The target is a DUF4232 domain-containing protein from Streptomyces.

Target sequence: MLEDGGTTATIVLMNKGSYSCRIGGFPGVDLTSMNGDERWSLVRSSQKWSPVEVEAGQSTEFTLNLAFTGEQEGLYQPAWVEITPPDETKALKIEWPWETGTLVDQRSATHPGTFVNPIG

Starting binder sequence: GLILEHNADGSIEVFDEDLPNFEPVPDREESRDGDTVTVSVTVNGRRRRFRAENADEDRRFRIRIR

Backbone model:
């Protein structure tokens, strides 16, 4: 499929606190549709991880794999992405920033092409 | 591609990582309504809009998307 290769988006977490922190694992990433009826909590990849130290003013990152599609059926059209870093209580909710906008609907899949990779 | 940087004051900055300079994308307009920030810029002659909710300043981590 022309859109089959997936796209990797990088999300940088910048430590704006005054102290170093130890962070690891998978942030929460949830998608929602425009009307909110079709929530999609992304599954985690099987990638192994270890905690990292992030000094004040420094950054770490994680990636999303996003399975975009040009097909006319089996689609999910996200409107928002919600990102909850570890040790945060509120998600940052951002209007879907990727230009193509349309994913393969794999909310029920065991091994979807849309998933969260761990910090580090 | 574009880099979205959510600043400490809640604003969104937009940069084009494909340009050799770190110049901001042109025609930036920002509006804010409570905890919602909206930024519009021009990329390759097209208006692009980026909107975030829960854009408060108390978070330990700030988010940059690229």
């Amino acid at each position: 499929m022309l859109e089959d290769g997936g796209t990797t988006a990088t999300i940088v977490l910048m430590n704006k606190g005054s102290y170093s922190c130890r962070i690891g694992g998978f942030p929460g990433v949830d998608l929602t549709s425009m009307n909110g009826d079709e929530r999609w909590s992304l599954v985690r990849s099987s990638q192994k991880w270890s905690p990292v130290e992030v000094e004040a003013g420094q950054s770490t990152e994680f990636t999303l794999n996003l399975a975009f599609t040009g097909e006319q059926e089996g689609l999910y059209q996200p409107a928002w992405v919600e990102i909850t870093p570890p040790d945060e209580t509120k998600a940052l909710k951002i209007e879907w920033p990727w230009e193509t906008g349309t994913l393969v609907d794999q909310r029920s899949a065991t091994h979807p092409g849309t998933f969260v990779n761990p910090i580090g | 591609g574009l880099i979205l940087e959510h600043n400490a004051d809640g604003s969104i900055e937009v940069f084009d990582e494909d340009l050799p300079n770190f110049e901001p994308v042109p025609d930036r307009e920002e509006s804010r309504d409570g905890d919602t920030v909206t930024v519009s810029v021009t990329v390759n002659g097209r208006r692009r809009r980026f909107r975030a909710e829960n854009a408060d300043e108390d978070r330990r981590f700030r988010i940059r998307i690229r």

All structures and effects on binding described here come from computational prediction, not from laboratory measurement.

What does R66Y do to the starting binder, our first reference? R66 touches target V12 and forms a backbone hydrogen bond with target T10. Predicted binding stays about the same, so the reference stands. Tyrosine keeps both interactions, rests against T10 and adds a backbone hydrogen bond to target W98, while binder E5 loses contact with target M14.

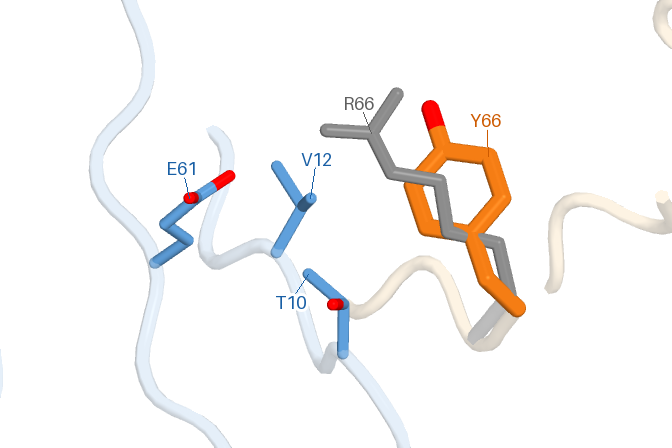
R66Y is shown near target T10, V12 and E61, with the old side chain gray, the new one orange and target residues blue. The close-ups each come from a single predicted structure, whose polar contacts are dashed; the text counts only contacts that most of the models share.

How does F61R fare, given that F61 lies against target L13, M14, N15, C21 and I23? It is predicted to diminish binding sharply, and the candidate has no reliable placement on the target. A charged side chain probably suits this largely nonpolar patch poorly.

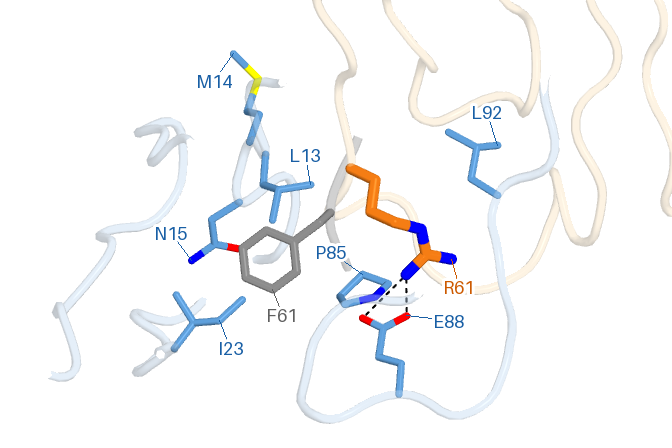
F61R is shown with target L13, M14, N15, I23, P85, E88 and L92.

What if F61V is paired with N54L, at a loop residue that hydrogen bonds to the backbone of target A91? Predicted binding again diminishes greatly, with no dependable binding geometry. Valine may fill too little of the ring's space, and leucine has no side-chain hydrogen bond to offer, but their effects cannot be separated.

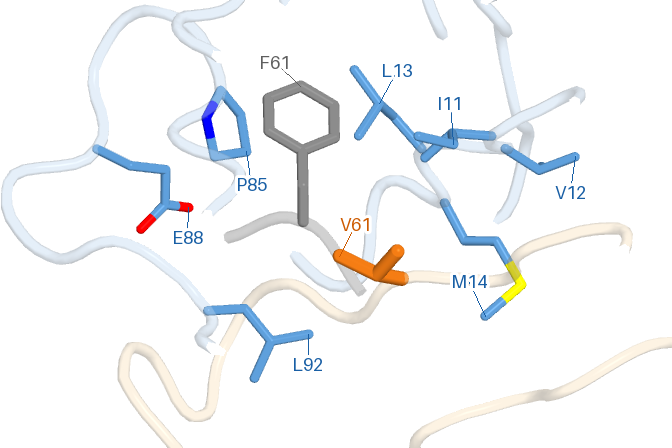
F61V is overlaid on the reference pose by target L13, M14, P85 and L92.

Next come R62A and I63E: what do they do together? R62 touches target M14 and K16 and pairs with the M14 backbone, while I63 meets target L13, I83 and L92. The pair is predicted to diminish binding severely, leaving the complex uncertain. Burying a carboxylate among hydrophobic residues is a plausible cause, though shortening R62 may also contribute.

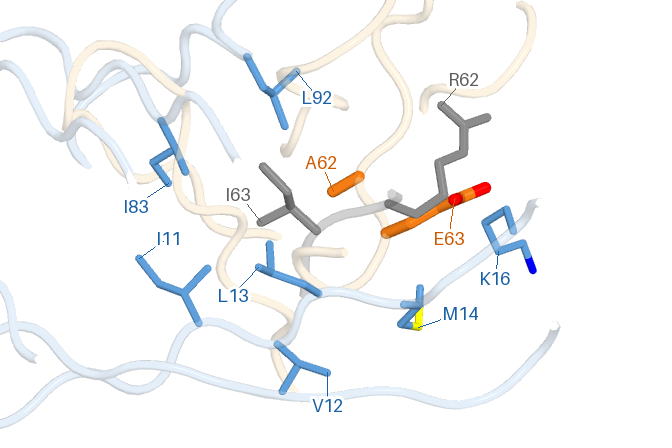
R62A and I63E are overlaid on the reference pose by target L13, M14, K16, I83 and L92.

What follows from R51W with R59K? R51 lies against target W80 and E95 and pairs with the E95 backbone; R59 touches target L92 and hydrogen bonds to the A91 backbone. This candidate is predicted to diminish binding greatly, and its position is unresolved. Tryptophan removes a positive charge near E95 and lysine offers fewer hydrogen bond donors than arginine, so either could matter.

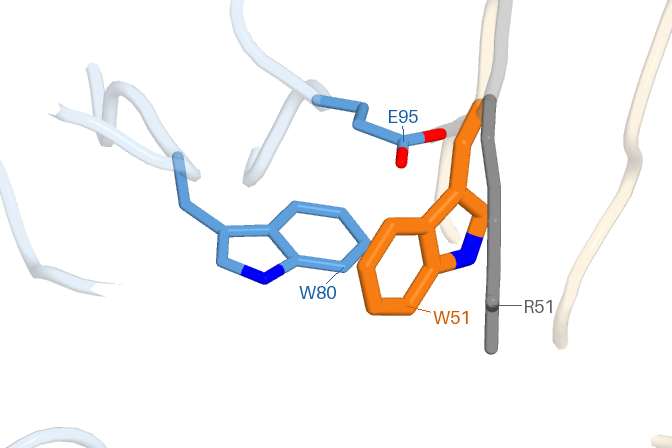
R51W is overlaid on the reference pose beside target W80 and E95.

How about R64P, in a strand where R64 touches target V12 and M14 and pairs with the V12 backbone? Predicted binding diminishes steeply, and no trustworthy complex emerges. Proline lacks an amide hydrogen and distorts strands, so it likely disrupts that pairing.

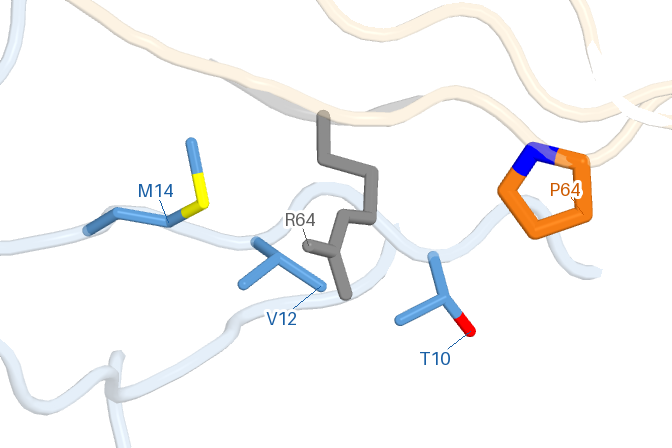
R64P is overlaid on the reference pose by target T10, V12 and M14.

What happens when F61V, at the patch around target L13, accompanies R59Q, at the contact with target A91 and L92? The combination is predicted to diminish binding, and its placement is unreliable. Loss of the ring is again a suspect, although glutamine's share is unknown.

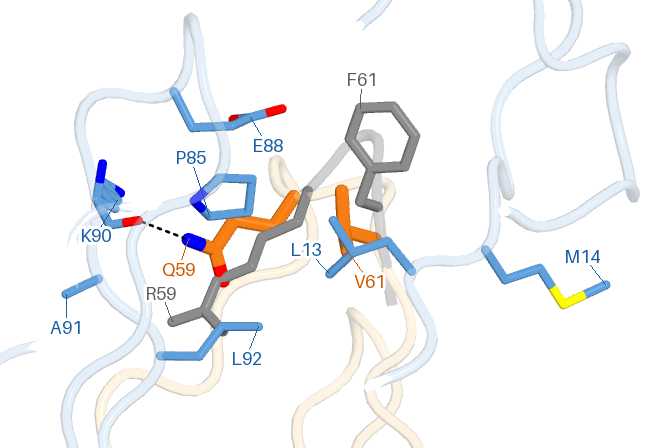
F61V and R59Q are shown with target L13, M14, P85, E88, K90, A91 and L92.

What does R51W do alone, replacing the arginine against target W80 and E95? It is predicted to diminish binding, again without a well-defined complex. The bulky, neutral ring may fit this site poorly. The loss is smaller than with R59K included, suggesting that the lysine added to it.

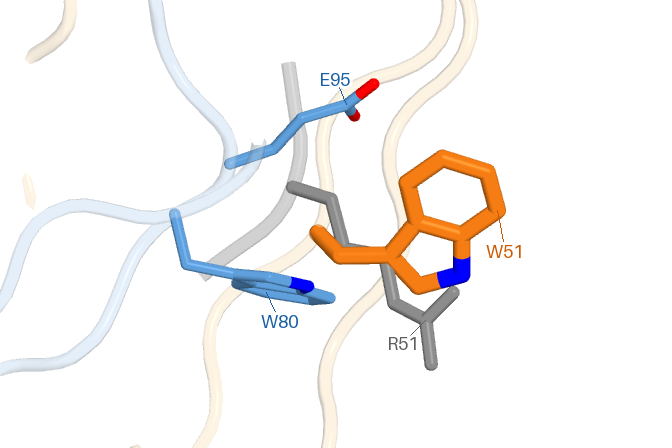
R51W is shown beside target W80 and E95.

And F61I, which puts a branched hydrophobic side chain where the ring meets target L13, C21 and I23? Predicted binding diminishes, and the binder's position is uncertain. Since both arginine and isoleucine fall short here, the site seems to need phenylalanine's size or flat shape as well as its nonpolar character.

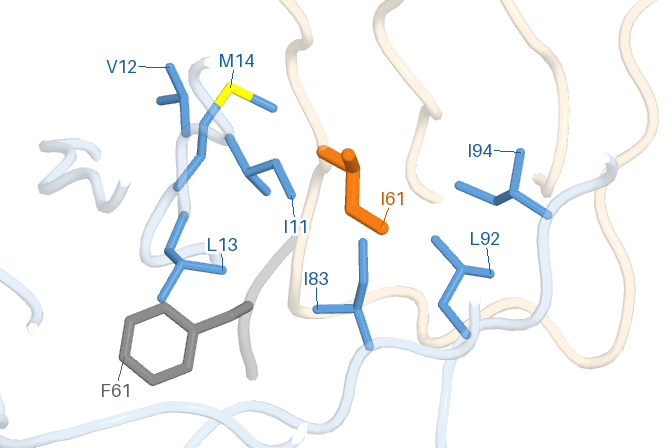
F61I is overlaid on the reference pose by target L13, M14, I83, L92 and I94.

Where do P26A and R59S lead? P26 is a loop residue with no lasting target contact, and R59 reaches target A91 and L92. Together they are predicted to boost binding, and this candidate becomes the reference. A26 still makes no consistent contact, while S59 forms a backbone hydrogen bond to target K16 and a hydrogen bond to target E88. Binder R51 gains a salt bridge with target E95, and binder D56 bonds to K16 but also approaches the like-charged E88. Serine may let the loop settle differently, though an indirect effect of P26A remains possible.

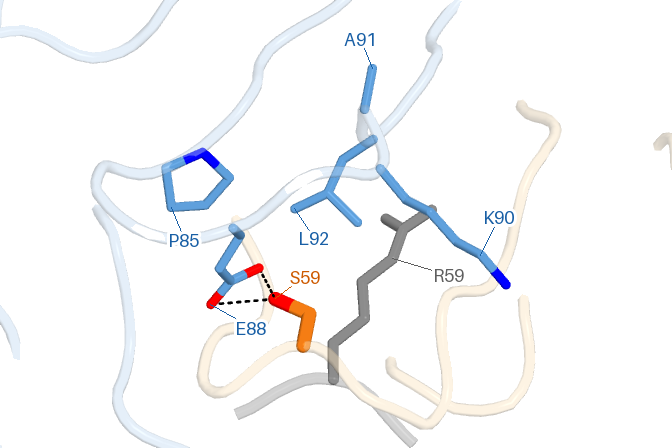
R59S is shown with target P85, E88, K90, A91 and L92.

What comes of H6Y with N54Q? In this reference, H6 touches target I94, and N54 only grazes target A91, L92 and K93. The pair is predicted to boost binding and is carried into a new reference. Y6 keeps the I94 contact, and Q54 has no persistent partner. Binder D56 leaves K16 and E88 for a salt bridge with target K90, while binder E53 loses contact with target W80. Relief of charge repulsion or better coverage of I94 could explain the gain, but neither mutation is tested alone.

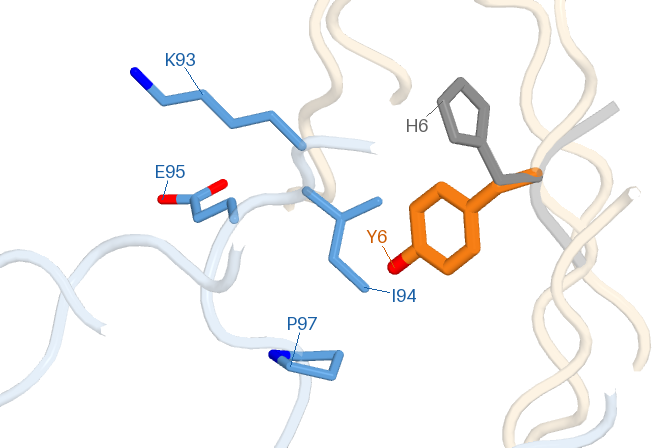
H6Y is shown with target K93, I94, E95 and P97.

Do I63V and R64L change the picture? I63 now touches target I83 and L92, and R64 lies along target V12 and M14. Predicted binding is essentially unchanged, and neither mutation is kept. V63 retains only L92, whereas L64 preserves the arginine's contacts, including the V12 backbone pairing. Alongside the proline result, this suggests that position 64 needs an intact strand more than a charge.

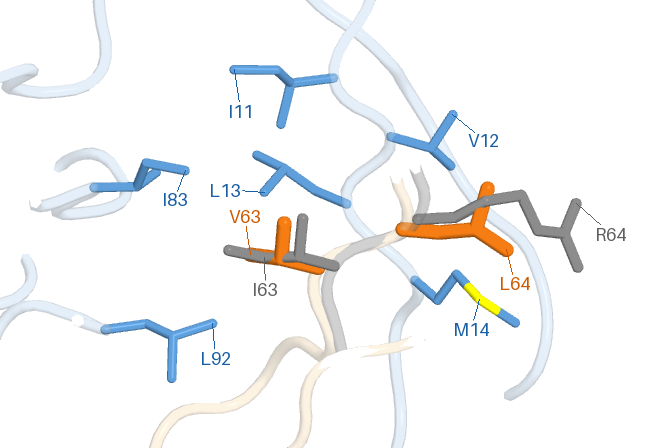
I63V and R64L are shown with target I11, V12, L13, M14, I83 and L92.

What about R60Q, at a loop residue that touches target C21 and pairs with the backbone of target K16? Predicted binding holds level, so arginine stays. Glutamine keeps both interactions, hydrogen bonds to target N15 and touches N15 and G17. The additions bring no evident benefit, perhaps because the shared backbone bond matters more.

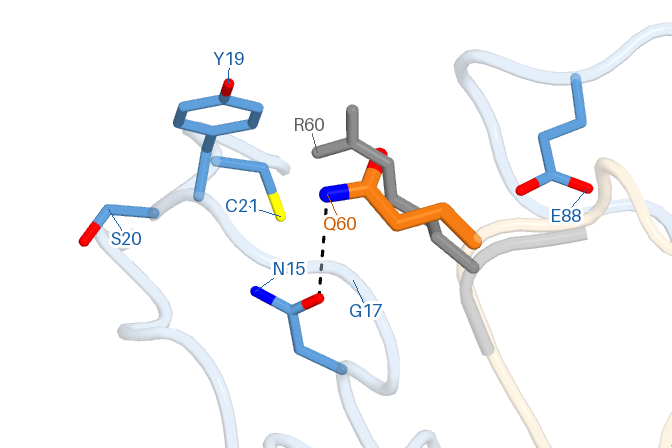
R60Q is shown with target N15, G17, Y19, S20, C21 and E88.

How does R51K compare, now that R51 both lies against target W80 and forms a salt bridge with target E95? It is predicted to diminish binding. Lysine keeps the backbone bonds and some contact with E95 but loses W80 and the salt bridge. Positive charge alone appears insufficient without arginine's reach and flat guanidinium group.

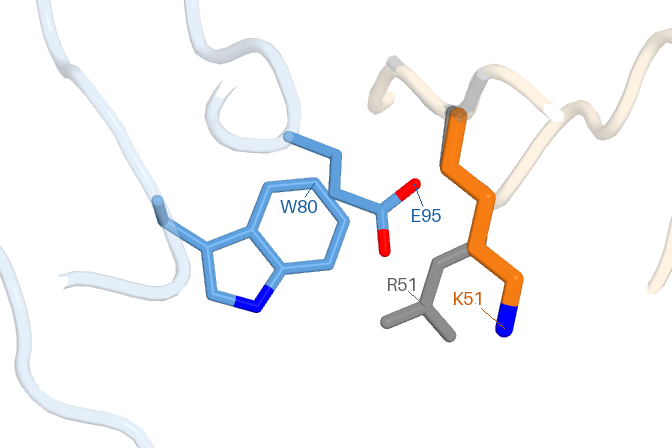
R51K is shown beside target W80 and E95.

What results from E5Q with R49Q, where E5 brushes target M14 and R49 forms a salt bridge with target E95? Predicted binding diminishes substantially. Q5 makes no stable contact, and Q49 hardly reaches E95. The missing salt bridge is the likelier cause, though the paired change leaves that unproven.

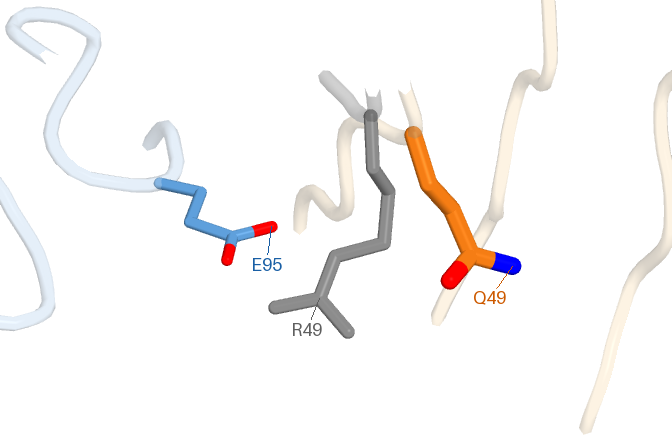
R49Q is shown beside target E95.

Does N7D matter, at a position in the first strand with no regular target contact? It is predicted to boost binding greatly, making this candidate the reference. D7 forms a salt bridge with target K16, as does binder D58. Binder E53 regains target W80, and binder E57 now touches target K90. The added negative charge probably complements K16 and may help organize the nearby loop.

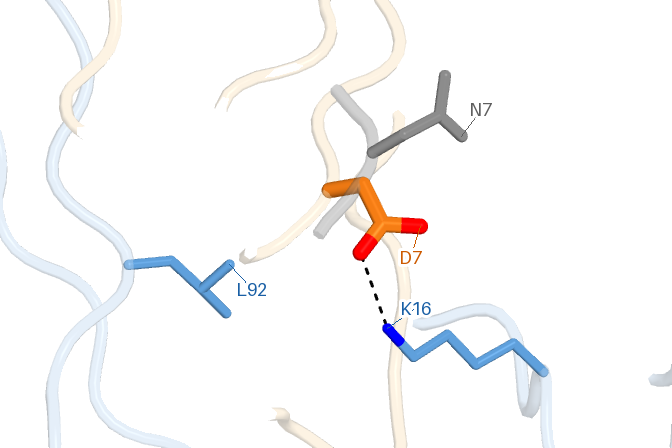
N7D is shown with target K16 and L92.

What would R51F do at the arginine that spans target W80 and E95? Predicted binding diminishes. Phenylalanine touches both and keeps the backbone bonds, but it cannot form the salt bridge. Binder R49 also loses its bridge to E95, and binder R48 its bridge to target E99. Taken with tryptophan and lysine, this suggests that the site favors arginine's combination of charge and shape.

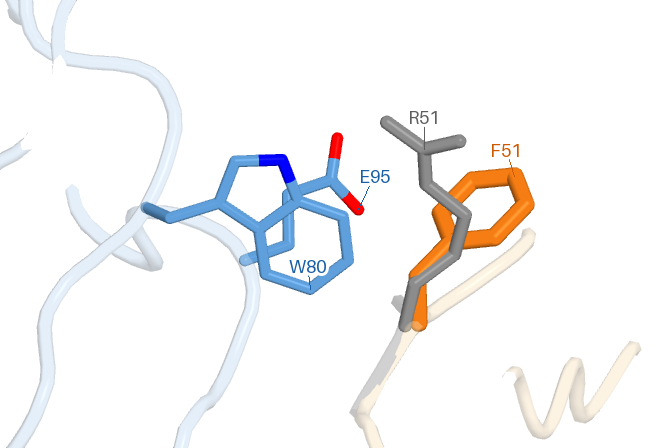
R51F is shown beside target W80 and E95.

How does E57I play out in the loop, where E57 rests against target K90? It is predicted to diminish binding. Isoleucine still touches K90, but binder D56 loses its salt bridge there, and binder R60 loses its hydrogen bond to the target P86 backbone and its contact with E88. A branched, uncharged residue may unsettle this polar loop and weaken its attraction to the lysine.

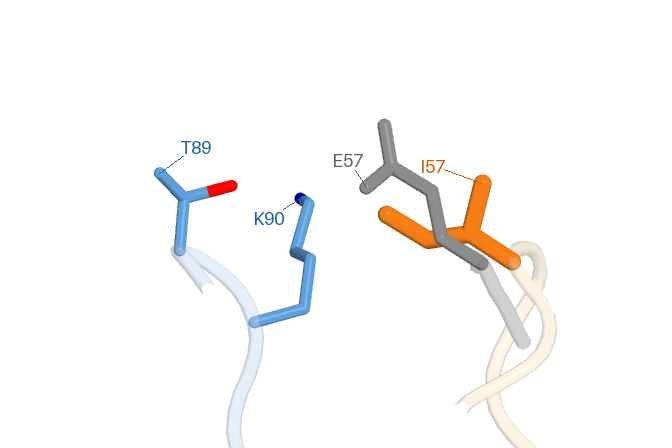
E57I is shown beside target T89 and K90.

What does I63V do by itself, where isoleucine touches target I83 and L92? It leaves predicted binding about the same and is not kept. Valine again contacts only L92, so a slightly smaller hydrophobic residue seems to be tolerated.

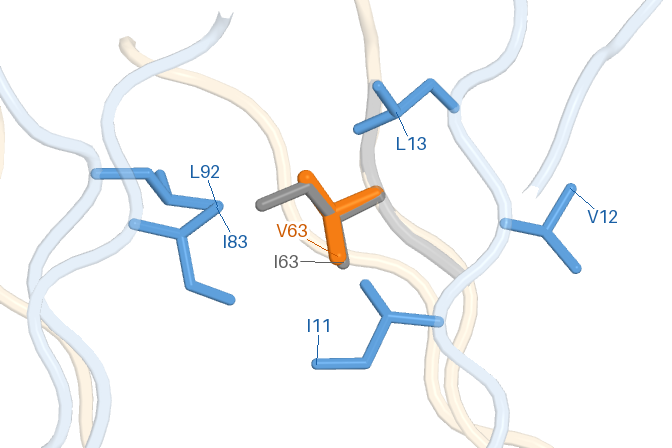
I63V is shown with target I11, V12, L13, I83 and L92.

The best design overall is the N7D candidate, which carries H6Y, N7D, P26A, N54Q and R59S. Its interface is modelled with confidence, and its predicted binding is far stronger than that of the starting binder.

Final binder sequence: GLILEYDADGSIEVFDEDLPNFEPVADREESRDGDTVTVSVTVNGRRRRFRAEQADEDSRFRIRIR

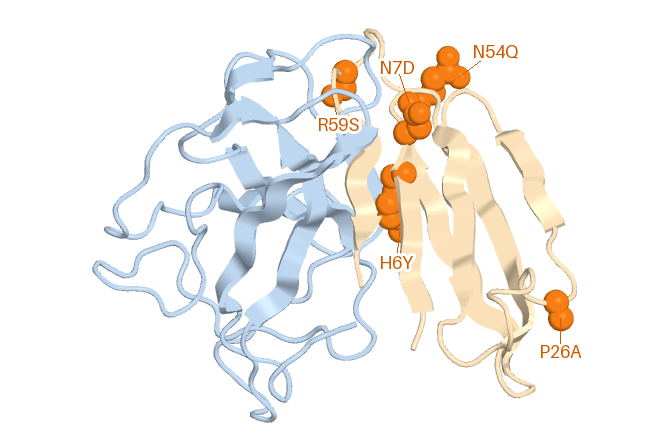
The final complex shows the target in pale blue, the binder in pale orange and the side chains that differ from the start as orange spheres.

The predictions favor a binder that pairs backbones with two stretches of this target: binder R60, R62 and R64 with target K16, M14 and V12, and binder R51 and E53 with target E95 and K93. Between them, the preferred side chains are phenylalanine at binder position 61, against target L13, C21 and I23, and isoleucine or valine at 63, against target L92. Binder positions 60, 64 and 66 accept alternatives that preserve the backbone bonds.

Around this core, the predictions favor matched charges: arginine at binder position 51 for target W80 and E95, probably arginine at 49 for E95, aspartate at 7 for target K16, and an acidic loop at 56 to 58 facing target K90 and K16. Binder Y6 and S59 belong to the favored design, though each arrived with another mutation. The changes to avoid are proline in the paired strand, a charged or smaller residue at 61, lysine or an aromatic ring at 51, isoleucine at 57 and, less certainly, an acidic residue at 63.